The target is a bacterial gamma-glutamylcyclotransferase AIG2-like domain-containing protein.

Target sequence: MLRPRPLFAYGTLQPGLAPAAIAALAARLRSAGEGRVRGVLYDLGPYPGVVLDPEAETWVFGTVLAVPDDSLLGELDRYEGPEFHRTETEALLTSGARLRCWIYEFRGNLRGAKIVVSGKWDGPLL

Starting minibinder sequence: MKKLTAEEVEDAMALNYKIYDEIKELAKKTGGKDPEIESILEILDEIQDNLQAELLELKIEAKEKQ

Structure prediction before any mutation:
């Protein structure tokens, strides 16, 4: 049976960045490598948010994660909460391969949020 | 037994995507109403999903051997 569509993670679901509260969920996501999507990455404080934009001049970098089954996607939907919407995107692997992925796009209030110019979130700053 | 490498799967995915784009352009020229052309696009879509799933398994397997 084929796996569900993979997840492109750019924030707390990335390997090594998951807080303890979701470590069990994050452990069920297996890394298939690094990639990027077109959009703008915002620093929302304890976590980032992406706004997808196929016309953006910028990339958001992250990790492509294999999803074991659809029930995990349901659990992730509850964890991400109402301001994040699971949408479809096309991610580019470092090899250049194009993958159809799920992503949690931020649809909430950006007032006061700063753009992460590098496009890469490495966790909260020390 | 001829198992494709990740690179070979990626090459197949790139070719499938290119063919998809060319068939999509043909569909525009026919007004998007030819059911055989639409059926071809659905097949190419399914091939892409299958190749993508295989690529993911190969990538995971490679990382776990590291």
């Amino acid at each position: 049976m084929l796996r569900p569509r993979p997840l492109f993670a750019y924030g707390t679901l990335q390997p090594g960045l998951a807080p303890a509260a979701i470590a069990a969920l994050a452990a069920r996501l297996r890394s298939a490598g690094e990639g990027r999507v077109r959009g703008v990455l915002y620093d929302l404080g304890p976590y980032p948010g992406v706004v997808l934009d196929p016309e953006a001049e910028t990339w958001v970098f992250g990790t492509v994660l294999a999803v074991p089954d659809d029930s995990l996607l349901g659990e992730l939907d509850r964890y991400e909460g109402p301001e994040f919407h699971r949408t479809e995107t096309e991610a580019l692997l470092t090899s250049g391969a194009r993958l159809r992925c799920w992503i949690y796009e931020f649809r909430g209030n950006l007032r006061g949020a700063k753009i992460v110019v590098s496009g890469k979130w490495d966790g909260p700053l020390l | 037994m001829k198992k494709l490498t990740a690179e070979e799967v990626e090459d197949a995915m790139a070719l499938n995507y290119k063919i998809y784009d060319e068939i999509k352009e043909l569909a525009k020229k026919t007004g998007g109403k030819d059911p055989e052309i639409e059926s071809i696009l659905e097949i190419l879509d399914e091939i892409q999903d299958n190749l993508q799933a295989e690529l993911l398994e190969l990538k995971i397997e490679a990382k776990e051997k590291q």

All structures here are computed, so read every effect on binding as a prediction rather than a measurement.

## Variant 1: E10P

Incorporating E10P is predicted to reduce affinity. In the binder's first helix, E10 hydrogen-bonds to target S95 and rests against target A97. Proline cannot make that side-chain bond and tends to distort helices, which may be why the variant cannot be placed reliably on the target.

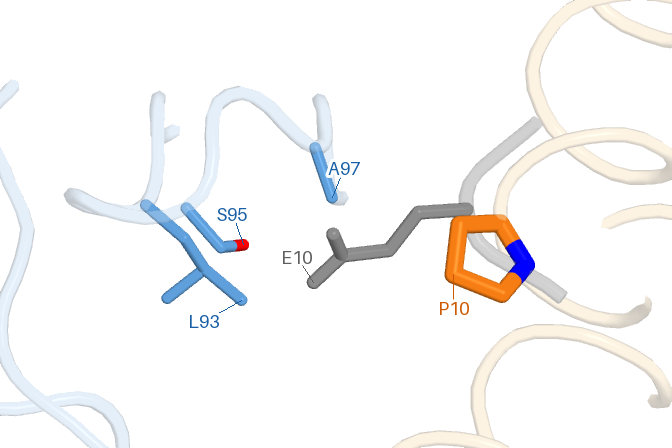
E10P near target S95 and A97, with the old side chain gray, the new one orange and target residues blue. The close-ups each come from a single predicted structure, whose polar contacts are dashed; some don't hold up in repeat predictions, and the text doesn't count them.

## Variant 2: Y17E

With Y17E, the binder is expected to bind about as well as the parent sequence. Y17, also in the first helix, lies against target R98 and hydrogen-bonds to it. Glutamate forms a salt bridge there instead, apparently an even trade. The parent sequence keeps Y17.

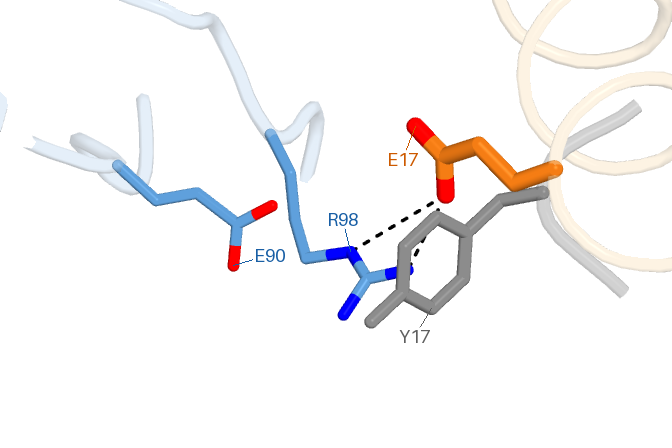
Y17E near target E90 and R98.

## Variant 3: M13E + K59N + E64D

For the M13E + K59N + E64D variant, predicted binding is worse. Binder M13 only grazes target R98 and L99, while in the second helix K59 rests on target A32 and E64 forms a salt bridge with target R30. The variant has no dependable placement. Shorter side chains at 59 and 64 may fall short of their partners, but the three effects cannot be separated.

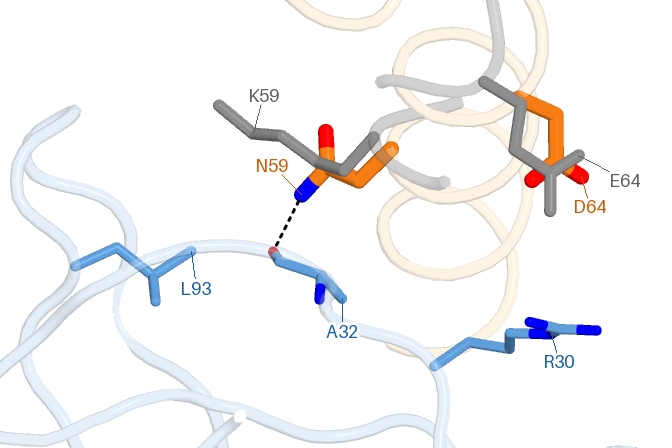
K59N and E64D with target R30, A32 and L93.

## Variant 4: E10D + D49P + K59G

After E10D + D49P + K59G, the binder is predicted to hold the target far more loosely. The original residues contact target S95 and A97, R100, and A32, respectively, and the model finds no convincing complex without them. Proline and glycine could both destabilize the second helix, though neither is tested alone.

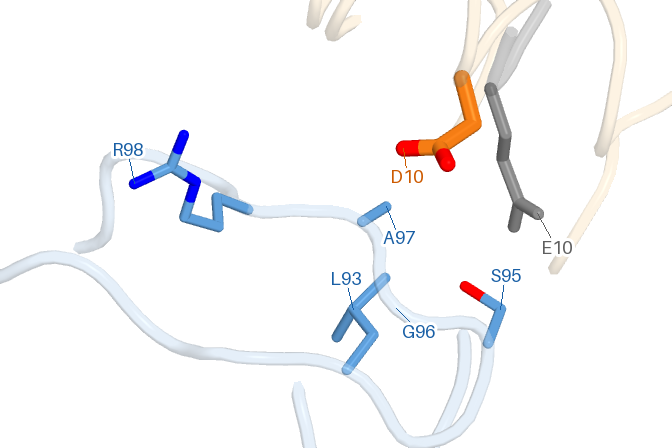
E10D near target S95, G96 and A97.

## Variant 5: Y17W

Incorporating Y17W is predicted to boost affinity greatly. Where tyrosine reached only target R98, tryptophan lies against target E90, R98 and R100 and hydrogen-bonds to the R98 backbone. Its broad ring probably suits the long arginine side chains.

Nearby, binder Y20 gains a hydrogen bond to target R100, D21 a salt bridge with target R98, and Q48 a hydrogen bond to that residue's backbone. Binder E57 and K63 lose packing against target R3 and S31, respectively. This variant becomes the parent sequence.

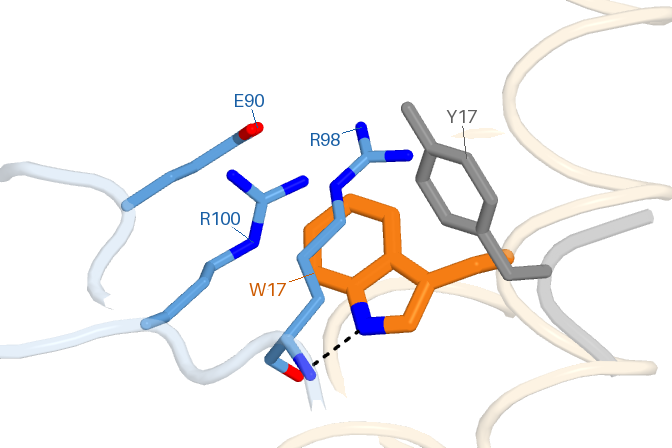
Y17W with target E90, R98 and R100.

## Variant 6: E64Q

With E64Q, modeled binding stays close to that of the parent sequence. Neutral glutamine gives up the salt bridge with target R30 and only brushes it, suggesting that this charge pair near the binder's end contributes little. E64 stays.

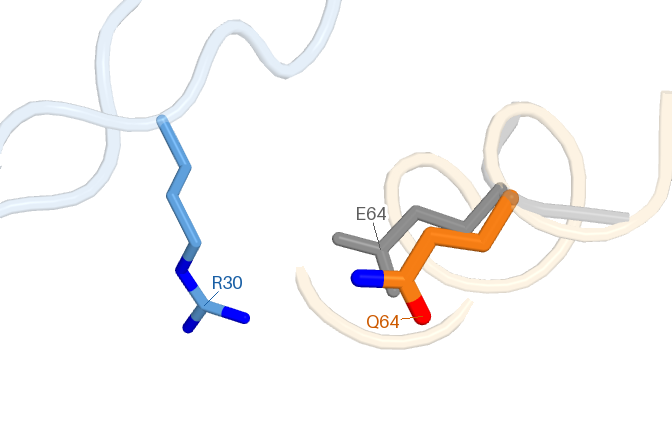
E64Q beside target R30.

## Variant 7: L56K

For the L56K variant, predicted binding is much worse. Binder L56 sits against a nonpolar patch formed by target P6, A32 and A66. With lysine, no reliable complex emerges, plausibly because burying a charge against these residues is costly.

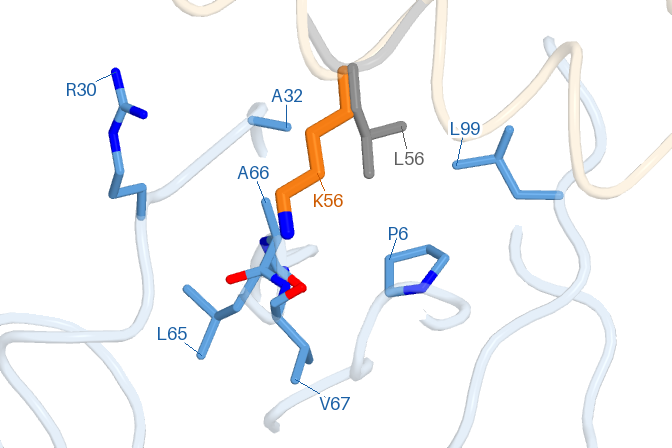
L56K overlaid on the parent sequence's pose, near target P6, A32 and A66.

## Variant 8: L56I + I60V

After L56I + I60V, the binder is expected to hold the target more tightly. I56 still covers target P6, A32 and A66, and V60 still meets target R30 and A32. Binder K63 gains contact with target S31 and A32, while W17 loses target E90 and D49 loses packing against target R5. The reshaped nonpolar surface may let the helix sit more snugly, but neither swap can be credited alone. Both enter the parent sequence.

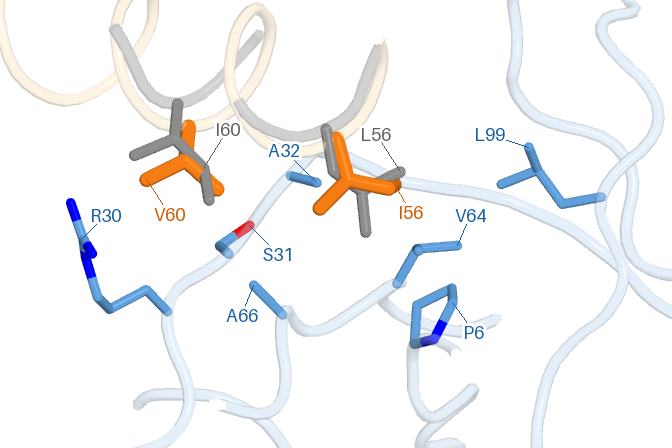
L56I and I60V with target P6, R30, A32 and A66.

## Variant 9: K59R

Incorporating K59R is predicted to leave affinity about the same. Arginine keeps lysine's contact with target A32, hydrogen-bonds to its backbone and reaches target L93. Added contacts do not always pay, perhaps because fixing a flexible side chain in place has its own cost. K59 stays.

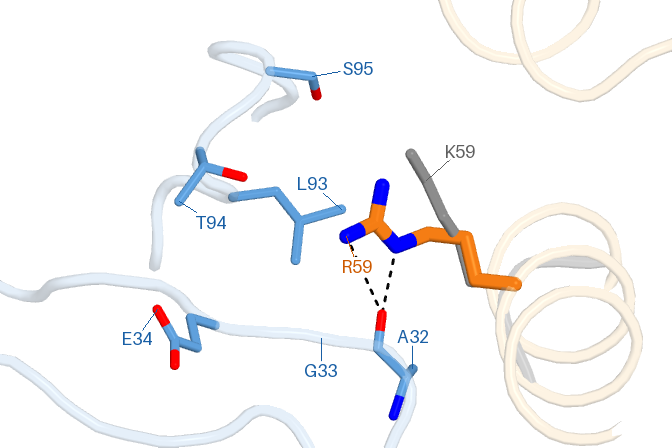
K59R near target A32 and L93.

## Variant 10: K63N

With K63N, the binder is expected to bind much like the parent sequence. Lysine leans on target S31 and A32, whereas asparagine hydrogen-bonds to the side chain and backbone of S31. Either arrangement seems acceptable, and the swap is not kept.

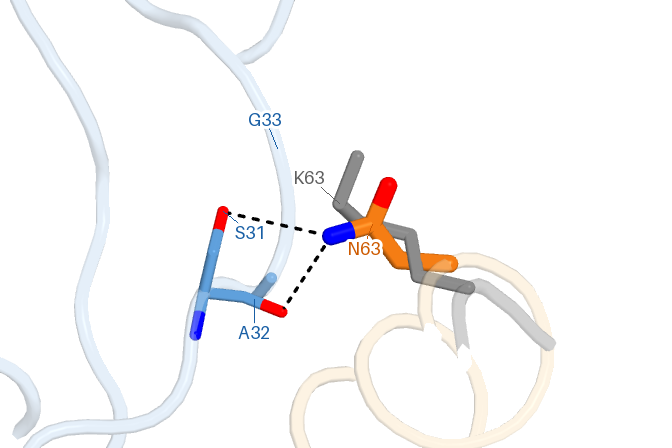
K63N beside target S31 and A32.

## Variant 11: Q52I

For the Q52I variant, computed binding is worse. Binder Q52 lies along target L99 and R100 and hydrogen-bonds to the R100 backbone. Isoleucine keeps the packing and adds target P6, but cannot form that bond. Binder Y20 and Q48 also lose their hydrogen bonds to the target, although D49 regains a salt bridge with target R100. Extra nonpolar contact seems a poor substitute for glutamine's amide.

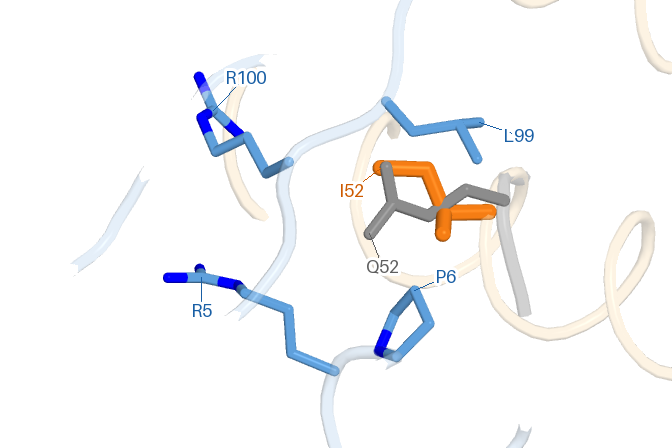
Q52I with target P6, L99 and R100.

## Variant 12: Q52E + K63I

After Q52E + K63I, the binder is predicted to hold the target more loosely. E52 trades the backbone hydrogen bond for a salt bridge with target R100, and I63 touches target S31 and A32 as lysine did. Binder Y20 and Q48 again lose their hydrogen bonds. New contacts from binder Q48 and D49 to target R100, and from I56 to target L99, apparently do not compensate.

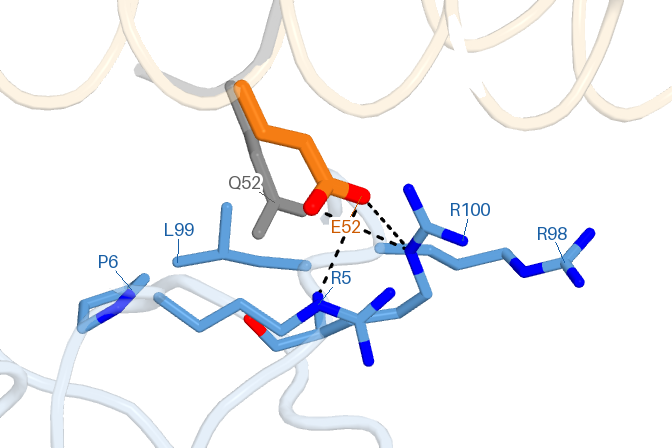
Q52E near target R98, L99 and R100.

## Variant 13: Q52E

Incorporating Q52E alone is predicted to reduce affinity, so this swap could account for the previous result. Here E52 has both the salt bridge and the backbone hydrogen bond with target R100, and the surrounding contacts shift as before. Its own contacts do not explain the decline. One possibility is that a partly buried charge costs more in lost hydration than the salt bridge returns. Q52 stays.

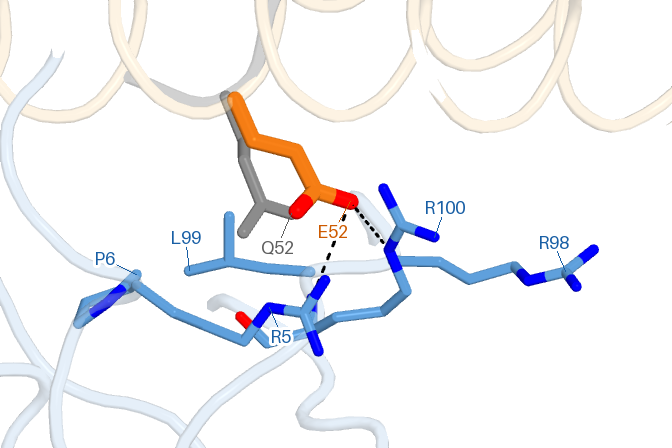
Q52E on its own, near target L99 and R100.

## Variant 14: I56N

With I56N, the binder is expected to bind far more loosely. Asparagine abandons target P6, A32 and A66 and merely skims target R30, and the binder docks differently. Together with the lysine result, this suggests that position 56 needs a hydrophobic side chain to seat the helix.

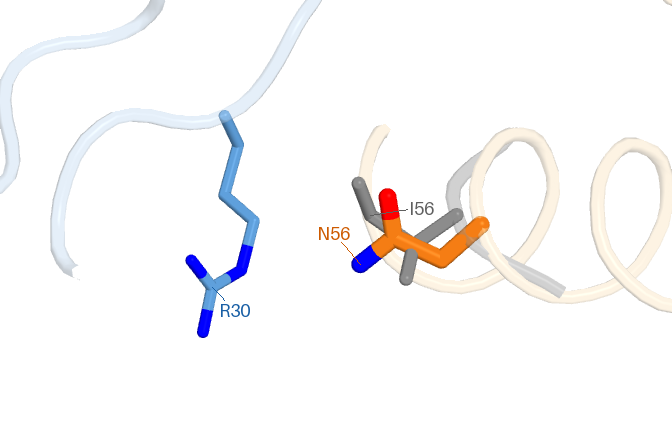
I56N near target R30, with the old binder overlaid on the new pose.

## Variant 15: L15I + Q48I + K63I

For the L15I + Q48I + K63I variant, predicted binding is better. Binder position 15 has no lasting target contact before or after, I48 gives up glutamine's hydrogen bond to the target R98 backbone, and I63 keeps the contact with target S31 and A32. Binder D49 switches its salt bridge from target R5 to R100, and Y20 loses its hydrogen bond to R100.

These contacts do not clearly explain the gain, and no swap is isolated. They do suggest that the Y20 and Q48 bonds, also lost in the position 52 variants, are dispensable. All three swaps join the parent sequence.

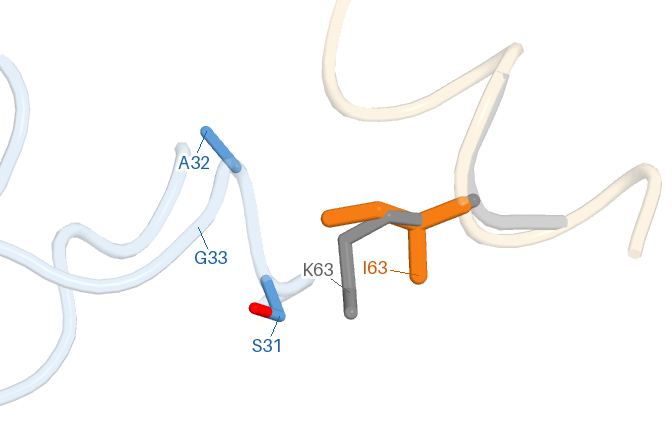
K63I beside target S31 and A32.

## Variant 16: M13L + Q52W

After M13L + Q52W, the binder is predicted to hold the target much more loosely. L13, like methionine, hardly reaches target R98 and L99. W52 rests against target R5 and P6, losing glutamine's contacts with target L99 and R100, including the backbone bond. The bulky ring is the likelier cause, though the swaps are only tested together.

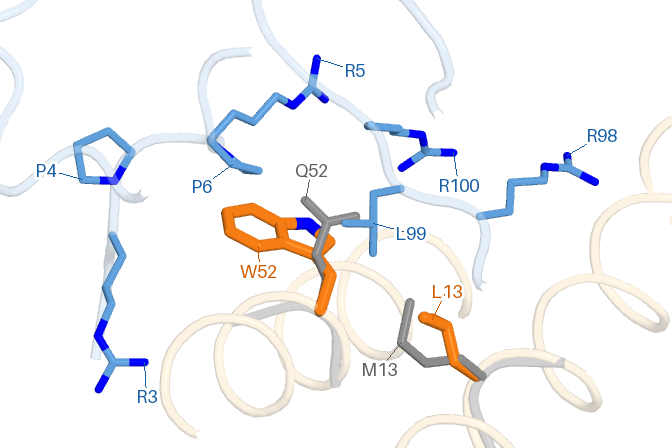
M13L and Q52W with target R5, P6, R98, L99 and R100.

## Variant 17: M13K + D45S

Incorporating M13K + D45S is predicted to reduce affinity sharply, and the variant has no trustworthy placement. Lysine puts a positive charge where methionine grazed target R98 and L99, while serine cannot keep the salt bridge from D45 to target R100. Either could be unfavorable beside these arginines, so the parent sequence stands.

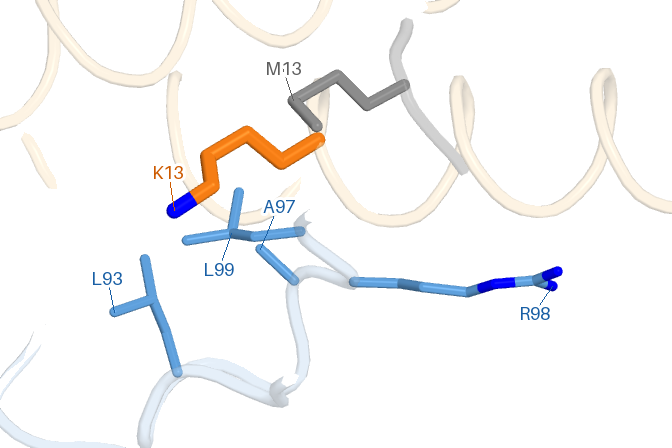
M13K overlaid on the parent sequence's pose, near target R98 and L99.

## What the predictions favor

The best design is variant 15, which carries L15I + Y17W + Q48I + L56I + I60V + K63I. It has a confidently modeled interface and is predicted to bind far better than the starting minibinder.

Final sequence: MKKLTAEEVEDAMAINWKIYDEIKELAKKTGGKDPEIESILEILDEIIDNLQAELIELKVEAIEKQ

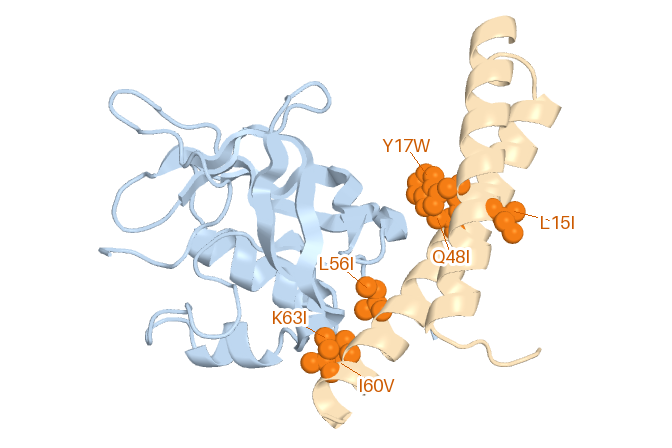
The final complex, with the target pale blue, the binder pale orange and side chains that differ from the start as orange spheres.

Along the target strand from R98 to R100, the predictions favor tryptophan at binder position 17, the clearest single gain, and glutamine at 52, which outperforms both isoleucine and glutamate. Binder D21, D45 and D49 supply negative charge to these arginines, although their individual contributions are untested. Binder E10 adds a hydrogen bond to target S95.

Against target P6, A32 and A66, they favor a branched hydrophobic side chain at binder position 56, with I56 and V60 the preferred pair. Binder positions 59, 63 and 64 appear more forgiving, accepting arginine, asparagine and glutamine, respectively, with little change.

The predictions argue against polar or charged residues at binder position 56 and proline within the helices. Less certainly, they discourage a bulky ring at 52, charge at 13 and removal of the acid at 45.